# Shaping a Nanobody Against a DUF2750 Protein

The starting design is a 124-residue nanobody that lays its three binding loops, the CDRs, on an acidic face of a DUF2750 domain-containing protein. All structures and binding effects here are model predictions, not experimental findings.

Target sequence: MELQAKEIEAMSKKGSKDRYIYCIKRIVDSEQAWVLDDDGFALCGQNGSDKEVIMLWSAREYAANCAFDDWKDYKPKALSLDYLMNEFLPDLSKEQILVGIFPVPTLCDTPVVDAKDLLRDLEHICSEYF

Starting nanobody: QVQLQESGGGLVQAGGSLRLSCAASGRTSSLQLMGWFRQAPGKEREFVAAVSYLGKYKYYADSVKGRFTISRDNAKNTVFLQMNSLKPEDTAVYYCAGASFFRSSLGPSSFAYWGKGTQVTVSS

Backbone model:
Amino acid sequence: MELQAKEIEAMSKKGSKDRYIYCIKRIVDSEQAWVLDDDGFALCGQNGSDKEVIMLWSAREYAANCAFDDWKDYKPKALSLDYLMNEFLPDLSKEQILVGIFPVPTLCDTPVVDAKDLLRDLEHICSEYF
Amino acid sequence: QVQLQESGGGLVQAGGSLRLSCAASGRTSSLQLMGWFRQAPGKEREFVAAVSYLGKYKYYADSVKGRFTISRDNAKNTVFLQMNSLKPEDTAVYYCAGASFFRSSLGPSSFAYWGKGTQVTVSS
Repeated sequence: MELQAKEIEAMSKKGSKDRYIYCIKRIVDSEQAWVLDDDGFALCGQNGSDKEVIMLWSAREYAANCAFDDWKDYKPKALSLDYLMNEFLPDLSKEQILVGIFPVPTLCDTPVVDAKDLLRDLEHICSEYF
Repeated sequence: QVQLQESGGGLVQAGGSLRLSCAASGRTSSLQLMGWFRQAPGKEREFVAAVSYLGKYKYYADSVKGRFTISRDNAKNTVFLQMNSLKPEDTAVYYCAGASFFRSSLGPSSFAYWGKGTQVTVSS
């Protein structure tokens, strides 16, 4: 709880590339990721695209901090790393849904990537632990 | 991999009822949305009804609202379409459809998995 607050403050001062790298390393280290759920995962549109974006966080508290306004009825839900890499990301790629990484309420530059690219990056990080 | 198999189609007189079933197999716990489309000869496939995984959200095309009821039994991995007060214009092949993610649009492009279809014929 207290460590999460300090991490949120530190991440708010970093650029989007640094937040992306930090987030995916934390997902591999903790072996889980977080989404917002209300009998369906929260999705939003992308400016200038027909593709929708699903948001992903490295910790419950980061996701919960974004559960306001249109997402006020959503709850954080954990996805295991196995499910994330073997089912979730492949399904997103098949349905052409993009992934937003580590949204912060006070920032407008959330990294948005293809699910295949995120999966490749996660596979790379996992291989470095061999 | 998700496979969908419809059943319950057939011939019925106008004003009658039918219940369609769609059995899902494979990674069925990941299907946030399941539903039904239909296609009459010479027409485009059109949305009929959809239901979220826990049943909190249900959607119906205006043409079937009040007559059709969608439901989902996750213990049986099955979605049902109860069709009452059937009309000749309901005659079509009915397709079960599934999506891993709950999209803002309910068009055919929002669904990744499809059954083979079951014929419903409503005679006057």

Residues are numbered sequentially along each chain. CDR2 wraps the target's Asp38 and Asp39. CDR1 reaches target Phe41, Glu87 and Asp91, while CDR3 sets Phe101 on a hydrophobic patch and hydrogen-bonds to target Glu52 and Glu95.

All mutations are in the nanobody. Each candidate is built from and compared with the baseline, the best design so far.

## Ser104Ile

Q: Ser104 in CDR3 hydrogen-bonds to target Glu52 through both backbone and side chain. If we make Ser104Ile, do we lose affinity?

A: Yes, predicted affinity falls sharply, and no reliable binding pose emerges. Isoleucine lacks serine's hydroxyl, though that may not be the whole explanation.

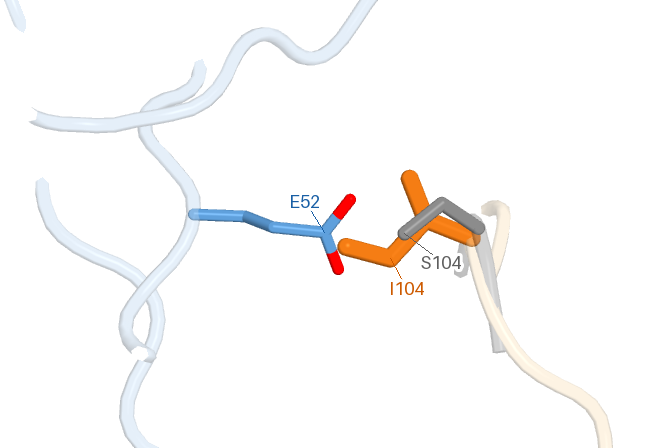
Ser104Ile overlaid on the baseline pose near target Glu52, with the old side chain gray, the new one orange and target residues blue. In every panel, a dashed line is a polar contact in that particular model; the discussion ignores those that don't recur across predictions.

## Ala99Ser + Ser104Ile + Ser105Gln

Q: In CDR3, Ala99 grazes target Glu95, Ser104 bonds to target Glu52, and Ser105 has no steady partner. Does this trio strengthen the binder's hold?

A: Yes, it strengthens predicted binding and becomes the baseline. Ser99 hydrogen-bonds to Glu95, and Gln105 to the backbone of target Asp50. Ile104 keeps the backbone bond and packs against target Cys44 and Glu52, while binder Tyr113 now meets target Lys94. The new polar links may steady the loop enough to accommodate isoleucine.

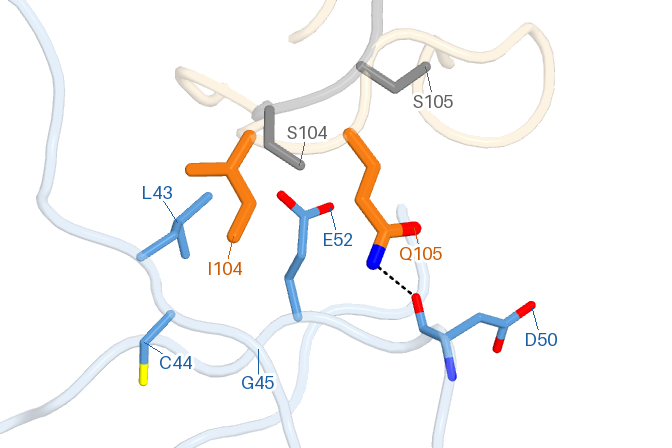
Ser104Ile and Ser105Gln beside target Cys44, Asp50 and Glu52.

## Tyr57Ser

Q: Tyr57 in CDR2 hydrogen-bonds to target Asp38 and lies against it and Asp39. In brief, what is the expected effect of Tyr57Ser?

A: It is expected to diminish binding greatly. Ser57 only brushes Asp39 and is probably too short to reach Asp38.

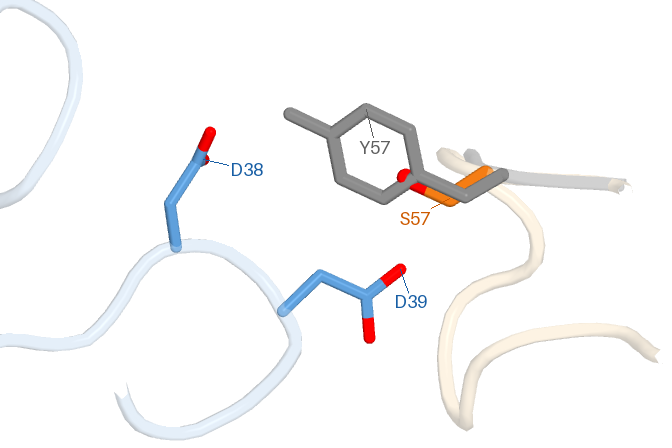
Tyr57Ser beside target Asp38 and Asp39.

## Arg103Ser

Q: Arg103 in CDR3 forms salt bridges with target Glu52 and Glu95, bonds to Glu95's backbone and rests on target Ile97. What is Arg103Ser's effect on binding?

A: Negative, and strongly so in the prediction, which yields no dependable pose. Serine presumably lacks the reach and charge to link two carboxylates.

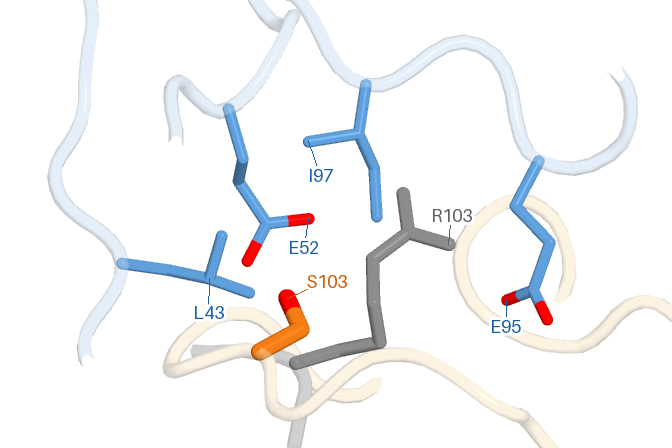
Arg103Ser overlaid on the baseline pose near target Glu52, Glu95 and Ile97.

## Gln32Asn + Ser99Lys

Q: Gln32 in CDR1 lies on target Gly40 and Phe41, bonding to the latter's backbone, and Ser99 bonds to target Glu95. Does this variant bind less well than the baseline?

A: Yes, it is predicted to bind far less well, with no trustworthy pose. Asparagine may fall short, or lysine may be too large despite its complementary charge.

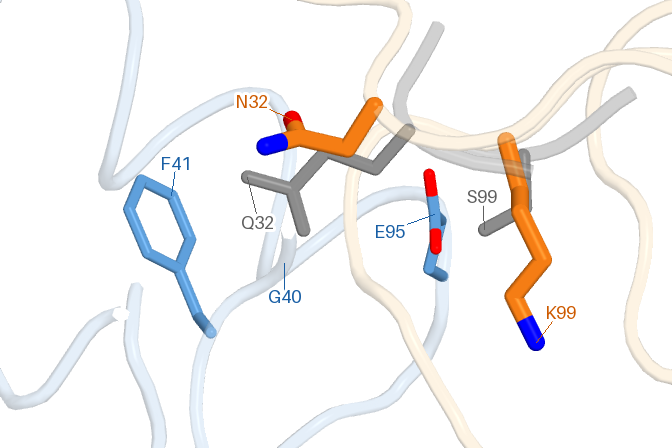
Gln32Asn and Ser99Lys with target Gly40, Phe41 and Glu95.

## Tyr57Arg + Ser100Thr

Q: Tyr57 bonds to target Asp38, while Ser100 in CDR3 touches target Asp91 and bonds to Glu95. If we make both mutations, do we lose affinity?

A: No, predicted affinity is about the same, and the baseline stays. Arg57 forms a salt bridge with Asp38 and bonds to its backbone. Thr100 keeps the Glu95 bonds. The added charge pairing may offset lost packing at both positions.

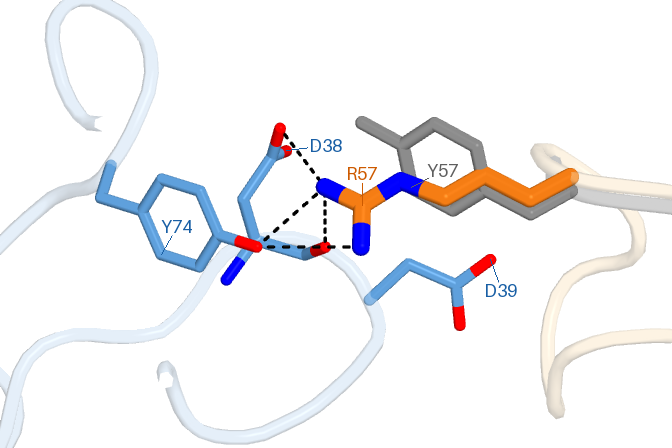
Tyr57Arg near target Asp38, Asp39 and Tyr74.

## Gln105Asn

Q: Gln105 hydrogen-bonds to the backbone of target Asp50. Does Gln105Asn strengthen the hold?

A: No, predicted binding gets much weaker, and the pose becomes uncertain. The same amide on a side chain one carbon shorter suggests that length matters here.

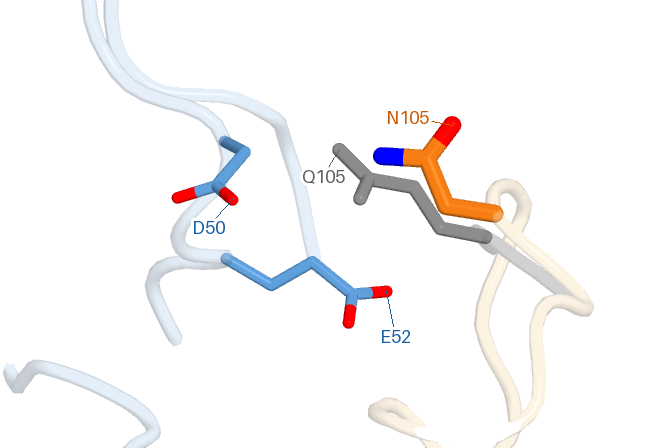
Gln105Asn overlaid on the baseline pose near target Asp50 and Glu52.

## Tyr53Lys + Tyr57His

Q: In CDR2, Tyr53 bonds through its backbone to target Asp39, and Tyr57 contacts both Asp38 and Asp39. What should we expect from this pair?

A: It is expected to enhance binding and becomes the baseline. Lys53 keeps the backbone bond, while His57 bonds to Asp38's backbone and rests on Asp39. Extra positive charge near the acidic loop may help, but neither mutation is tested alone.

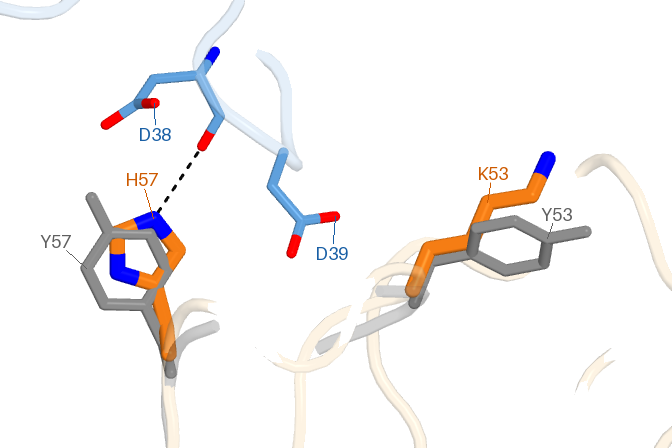
Tyr53Lys and Tyr57His beside target Asp38 and Asp39.

## Tyr113Trp

Q: Tyr113 in CDR3 leans on target Lys94. How does Tyr113Trp affect binding?

A: Negative, according to the prediction. Trp113 still leans on Lys94, and binder Phe101 and Gln105 gain packing against target Glu95 and Asp50, respectively. These contacts do not explain the decline.

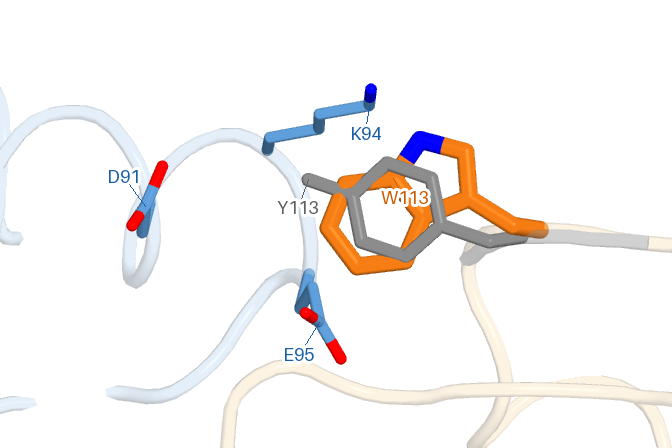
Tyr113Trp near target Asp91, Lys94 and Glu95.

## Gly55Tyr

Q: Gly55 in CDR2 bonds through its backbone to target Asp39. Does Gly55Tyr bind less well than the baseline?

A: Yes, far less well in the model, which settles on no convincing pose. The turn around Asp39 may need glycine's backbone freedom or lack room for a ring.

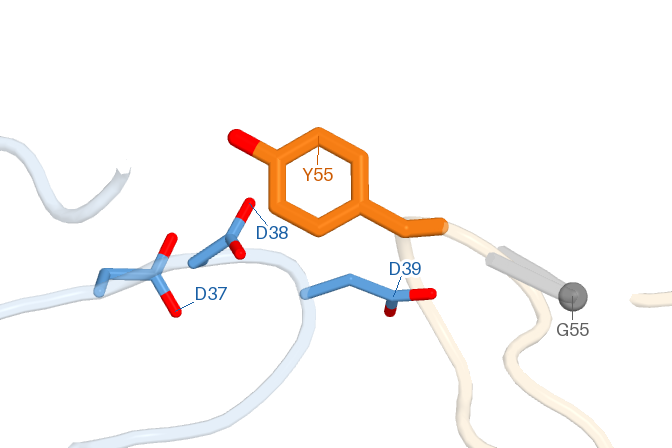
Gly55Tyr overlaid on the baseline pose near target Asp37, Asp38 and Asp39.

## Lys53Arg + Ala112Gly + Tyr113His

Q: Lys53's backbone bonds to target Asp39, while Ala112 and Tyr113 in CDR3 rest on target Glu95 and Lys94, respectively. Do these mutations cost affinity?

A: Yes, predicted affinity falls steeply. Arg53 keeps the bond, but Gly112 loses steady contact and His113 only skims Lys94 and Glu95. Thinner packing on this target helix is a plausible cause.

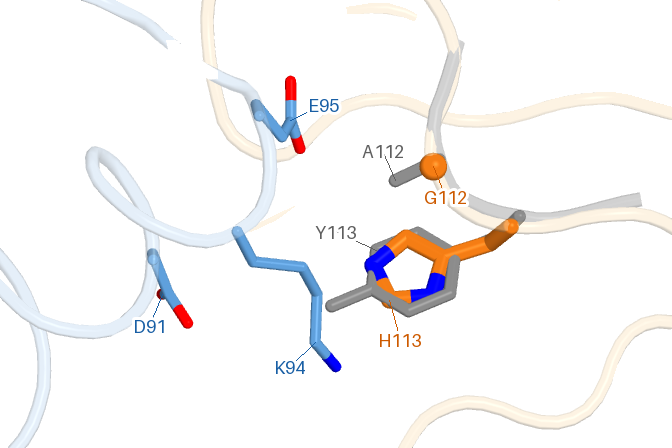
Ala112Gly and Tyr113His near target Lys94 and Glu95.

## Gln32Tyr + Ile104Ser + Gln105Ser

Q: Gln32 contacts target Gly40 and Phe41. Ile104 now packs against target Leu43, Cys44 and Glu52, and both it and Gln105 bond to Glu52 through their backbones. Does this trio strengthen the hold?

A: No, predicted binding gets much weaker. Tyr32 touches Phe41 but loses the hydrogen bond. Ser104 trades its packing for a side-chain bond to Glu52, which Ser105 scarcely reaches. Any of these losses could contribute.

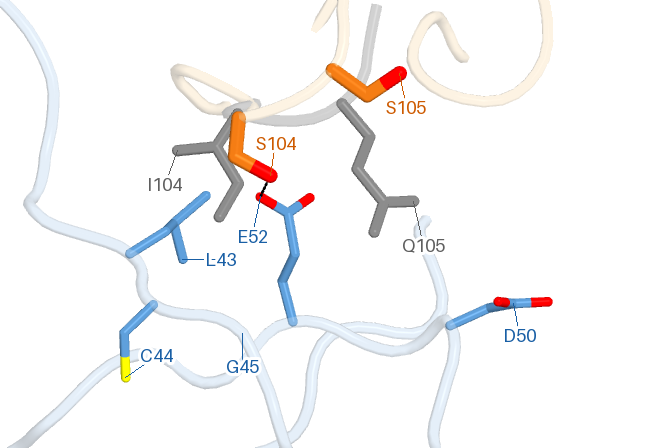
Ile104Ser and Gln105Ser near target Leu43, Cys44 and Glu52.

## Leu54Pro + Ser99Trp + Arg103His

Q: Leu54 in CDR2 touches target Asp39 and bonds to it through the backbone. Ser99 bonds to target Glu95, and Arg103 bridges Glu52 and Glu95. What is the expected effect?

A: Binding is expected to diminish greatly, with no credible pose. Each mutation is suspect: proline has no backbone NH to donate, tryptophan is bulky, and histidine is shorter than arginine and mostly uncharged.

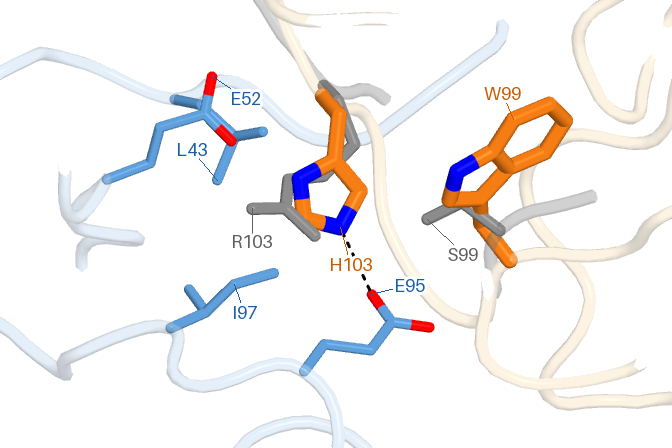
Ser99Trp and Arg103His near target Glu52, Glu95 and Ile97.

## Arg27Asn + Ser52Lys + Ser99Gly

Q: Arg27 in CDR1 forms salt bridges with target Glu87 and Asp91. Ser52 in CDR2 bonds to target Asp39, and Ser99 to Glu95. What is the effect?

A: Negative, by a wide predicted margin, and no pose is well supported. Asparagine removes a charge, glycine removes a hydroxyl, and lysine may crowd Asp39. Their shares cannot be separated.

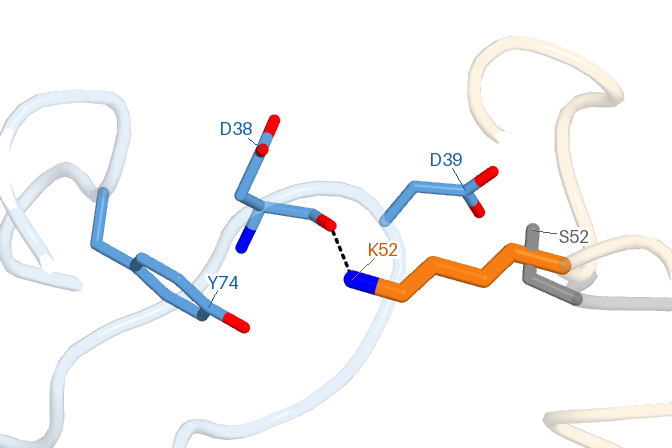
Ser52Lys near target Asp38, Asp39 and Tyr74.

## Ser99Leu

Q: Ser99 hydrogen-bonds to target Glu95. Does Ser99Leu bind less well than the baseline?

A: Yes, it is predicted to bind far less well. Leu99 hardly meets Glu95, and binder Ile104 loses its contacts with target Cys44 and Glu52. Smaller gains at binder Arg27 and Ser100 do not compensate. A bulky side chain here seems to displace the rest of CDR3.

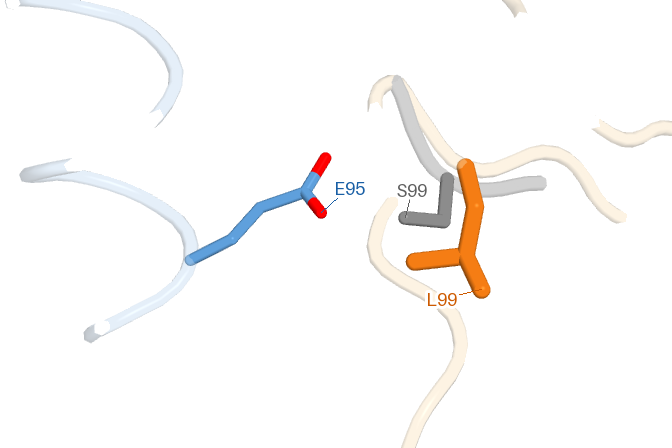
Ser99Leu beside target Glu95.

## Ser52Arg + Phe102Leu

Q: Ser52 bonds to target Asp39, and Phe102 in CDR3 lies on target Gly40. If we make both mutations, do we lose affinity?

A: Yes, predicted affinity falls. Leu102 still covers Gly40, and Arg52 gains a salt bridge to target Asp38, but binder Lys53 and Gly55 lose their backbone bonds to Asp39. The arginine may disturb the loop's fit, although it is not tested alone.

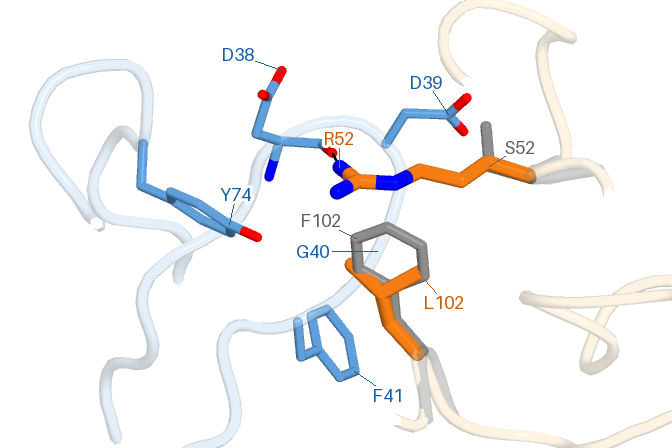
Ser52Arg and Phe102Leu near target Asp38, Asp39 and Gly40.

## Ser99Gly + Phe101Trp + Ser110Asn

Q: In CDR3, Ser99 bonds to target Glu95, Phe101 nestles among target Phe41, Phe88, Asp91, Leu92 and Ile97, and Ser110 grazes target Glu52 and Glu95. Does this trio strengthen the hold?

A: No, predicted binding gets much weaker, leaving no reliable pose. Tryptophan may overfill the hydrophobic site, but losing Ser99's hydroxyl or enlarging residue 110 could also matter.

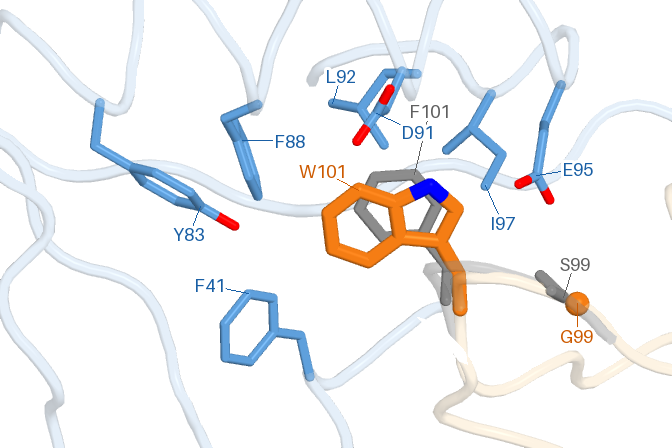
Ser99Gly and Phe101Trp near target Phe41, Phe88, Leu92, Glu95 and Ile97.

## Phe102Arg

Q: Phe102 lies on target Gly40. In brief, what is the expected effect of Phe102Arg?

A: It is expected to enhance binding and becomes the baseline. Arg102 still covers Gly40 and adds hydrogen bonds to target Tyr74 and the backbones of Asp38 and Asp39. Binder Ser52 and His57 also gain contacts on that loop. A long, positive hydrogen-bond donor apparently suits this acidic edge better than a nonpolar ring.

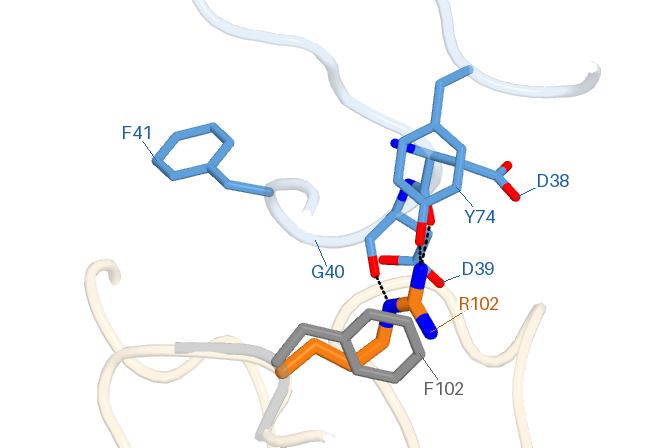
Phe102Arg near target Asp38, Asp39, Gly40 and Tyr74.

## The final design

The best design carries Tyr53Lys + Tyr57His + Ala99Ser + Phe102Arg + Ser104Ile + Ser105Gln. It is predicted to bind far better than the start, with a confidently modelled interface.

Final sequence: QVQLQESGGGLVQAGGSLRLSCAASGRTSSLQLMGWFRQAPGKEREFVAAVSKLGKHKYYADSVKGRFTISRDNAKNTVFLQMNSLKPEDTAVYYCAGSSFRRIQLGPSSFAYWGKGTQVTVSS

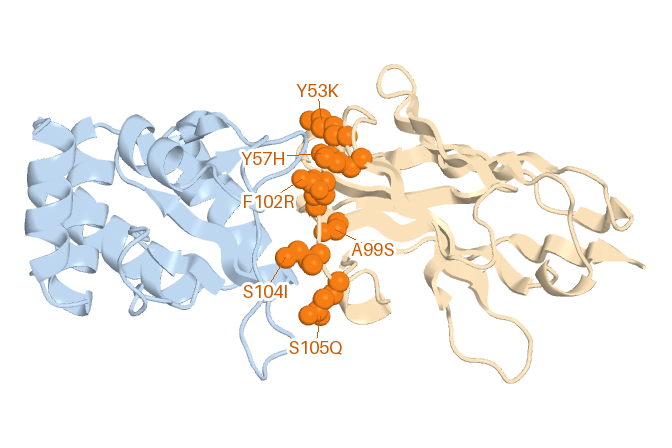
The final complex, with the target pale blue, the binder pale orange and side chains that differ from the start as orange spheres.

## What this target wants

At the target's Asp38–Asp39 loop, the predictions favor a close wrap of backbone hydrogen bonds from binder residues 53 to 56, with Gly55 and a small Ser52. Position 57 needs enough reach for Asp38, as tyrosine, histidine and arginine have. Arg102 secures the same loop from CDR3.

Elsewhere, the favored design keeps Phe101 on the hydrophobic patch, Gln32 on target Phe41, and Arg27 against target Glu87 and Asp91. Arg103 bridges target Glu52 and Glu95, while Ala112 and Tyr113 cover the nearby helix. Ile104 is favored alongside Ser99 and Gln105, but not on its own.

The predictions argue against bulk at 55 and 99, tryptophan at 113, and shortening to serine at 57 or 103 or asparagine at 105. Positive charge appears to suit this acidic surface only where it fits without disturbing existing hydrogen bonds.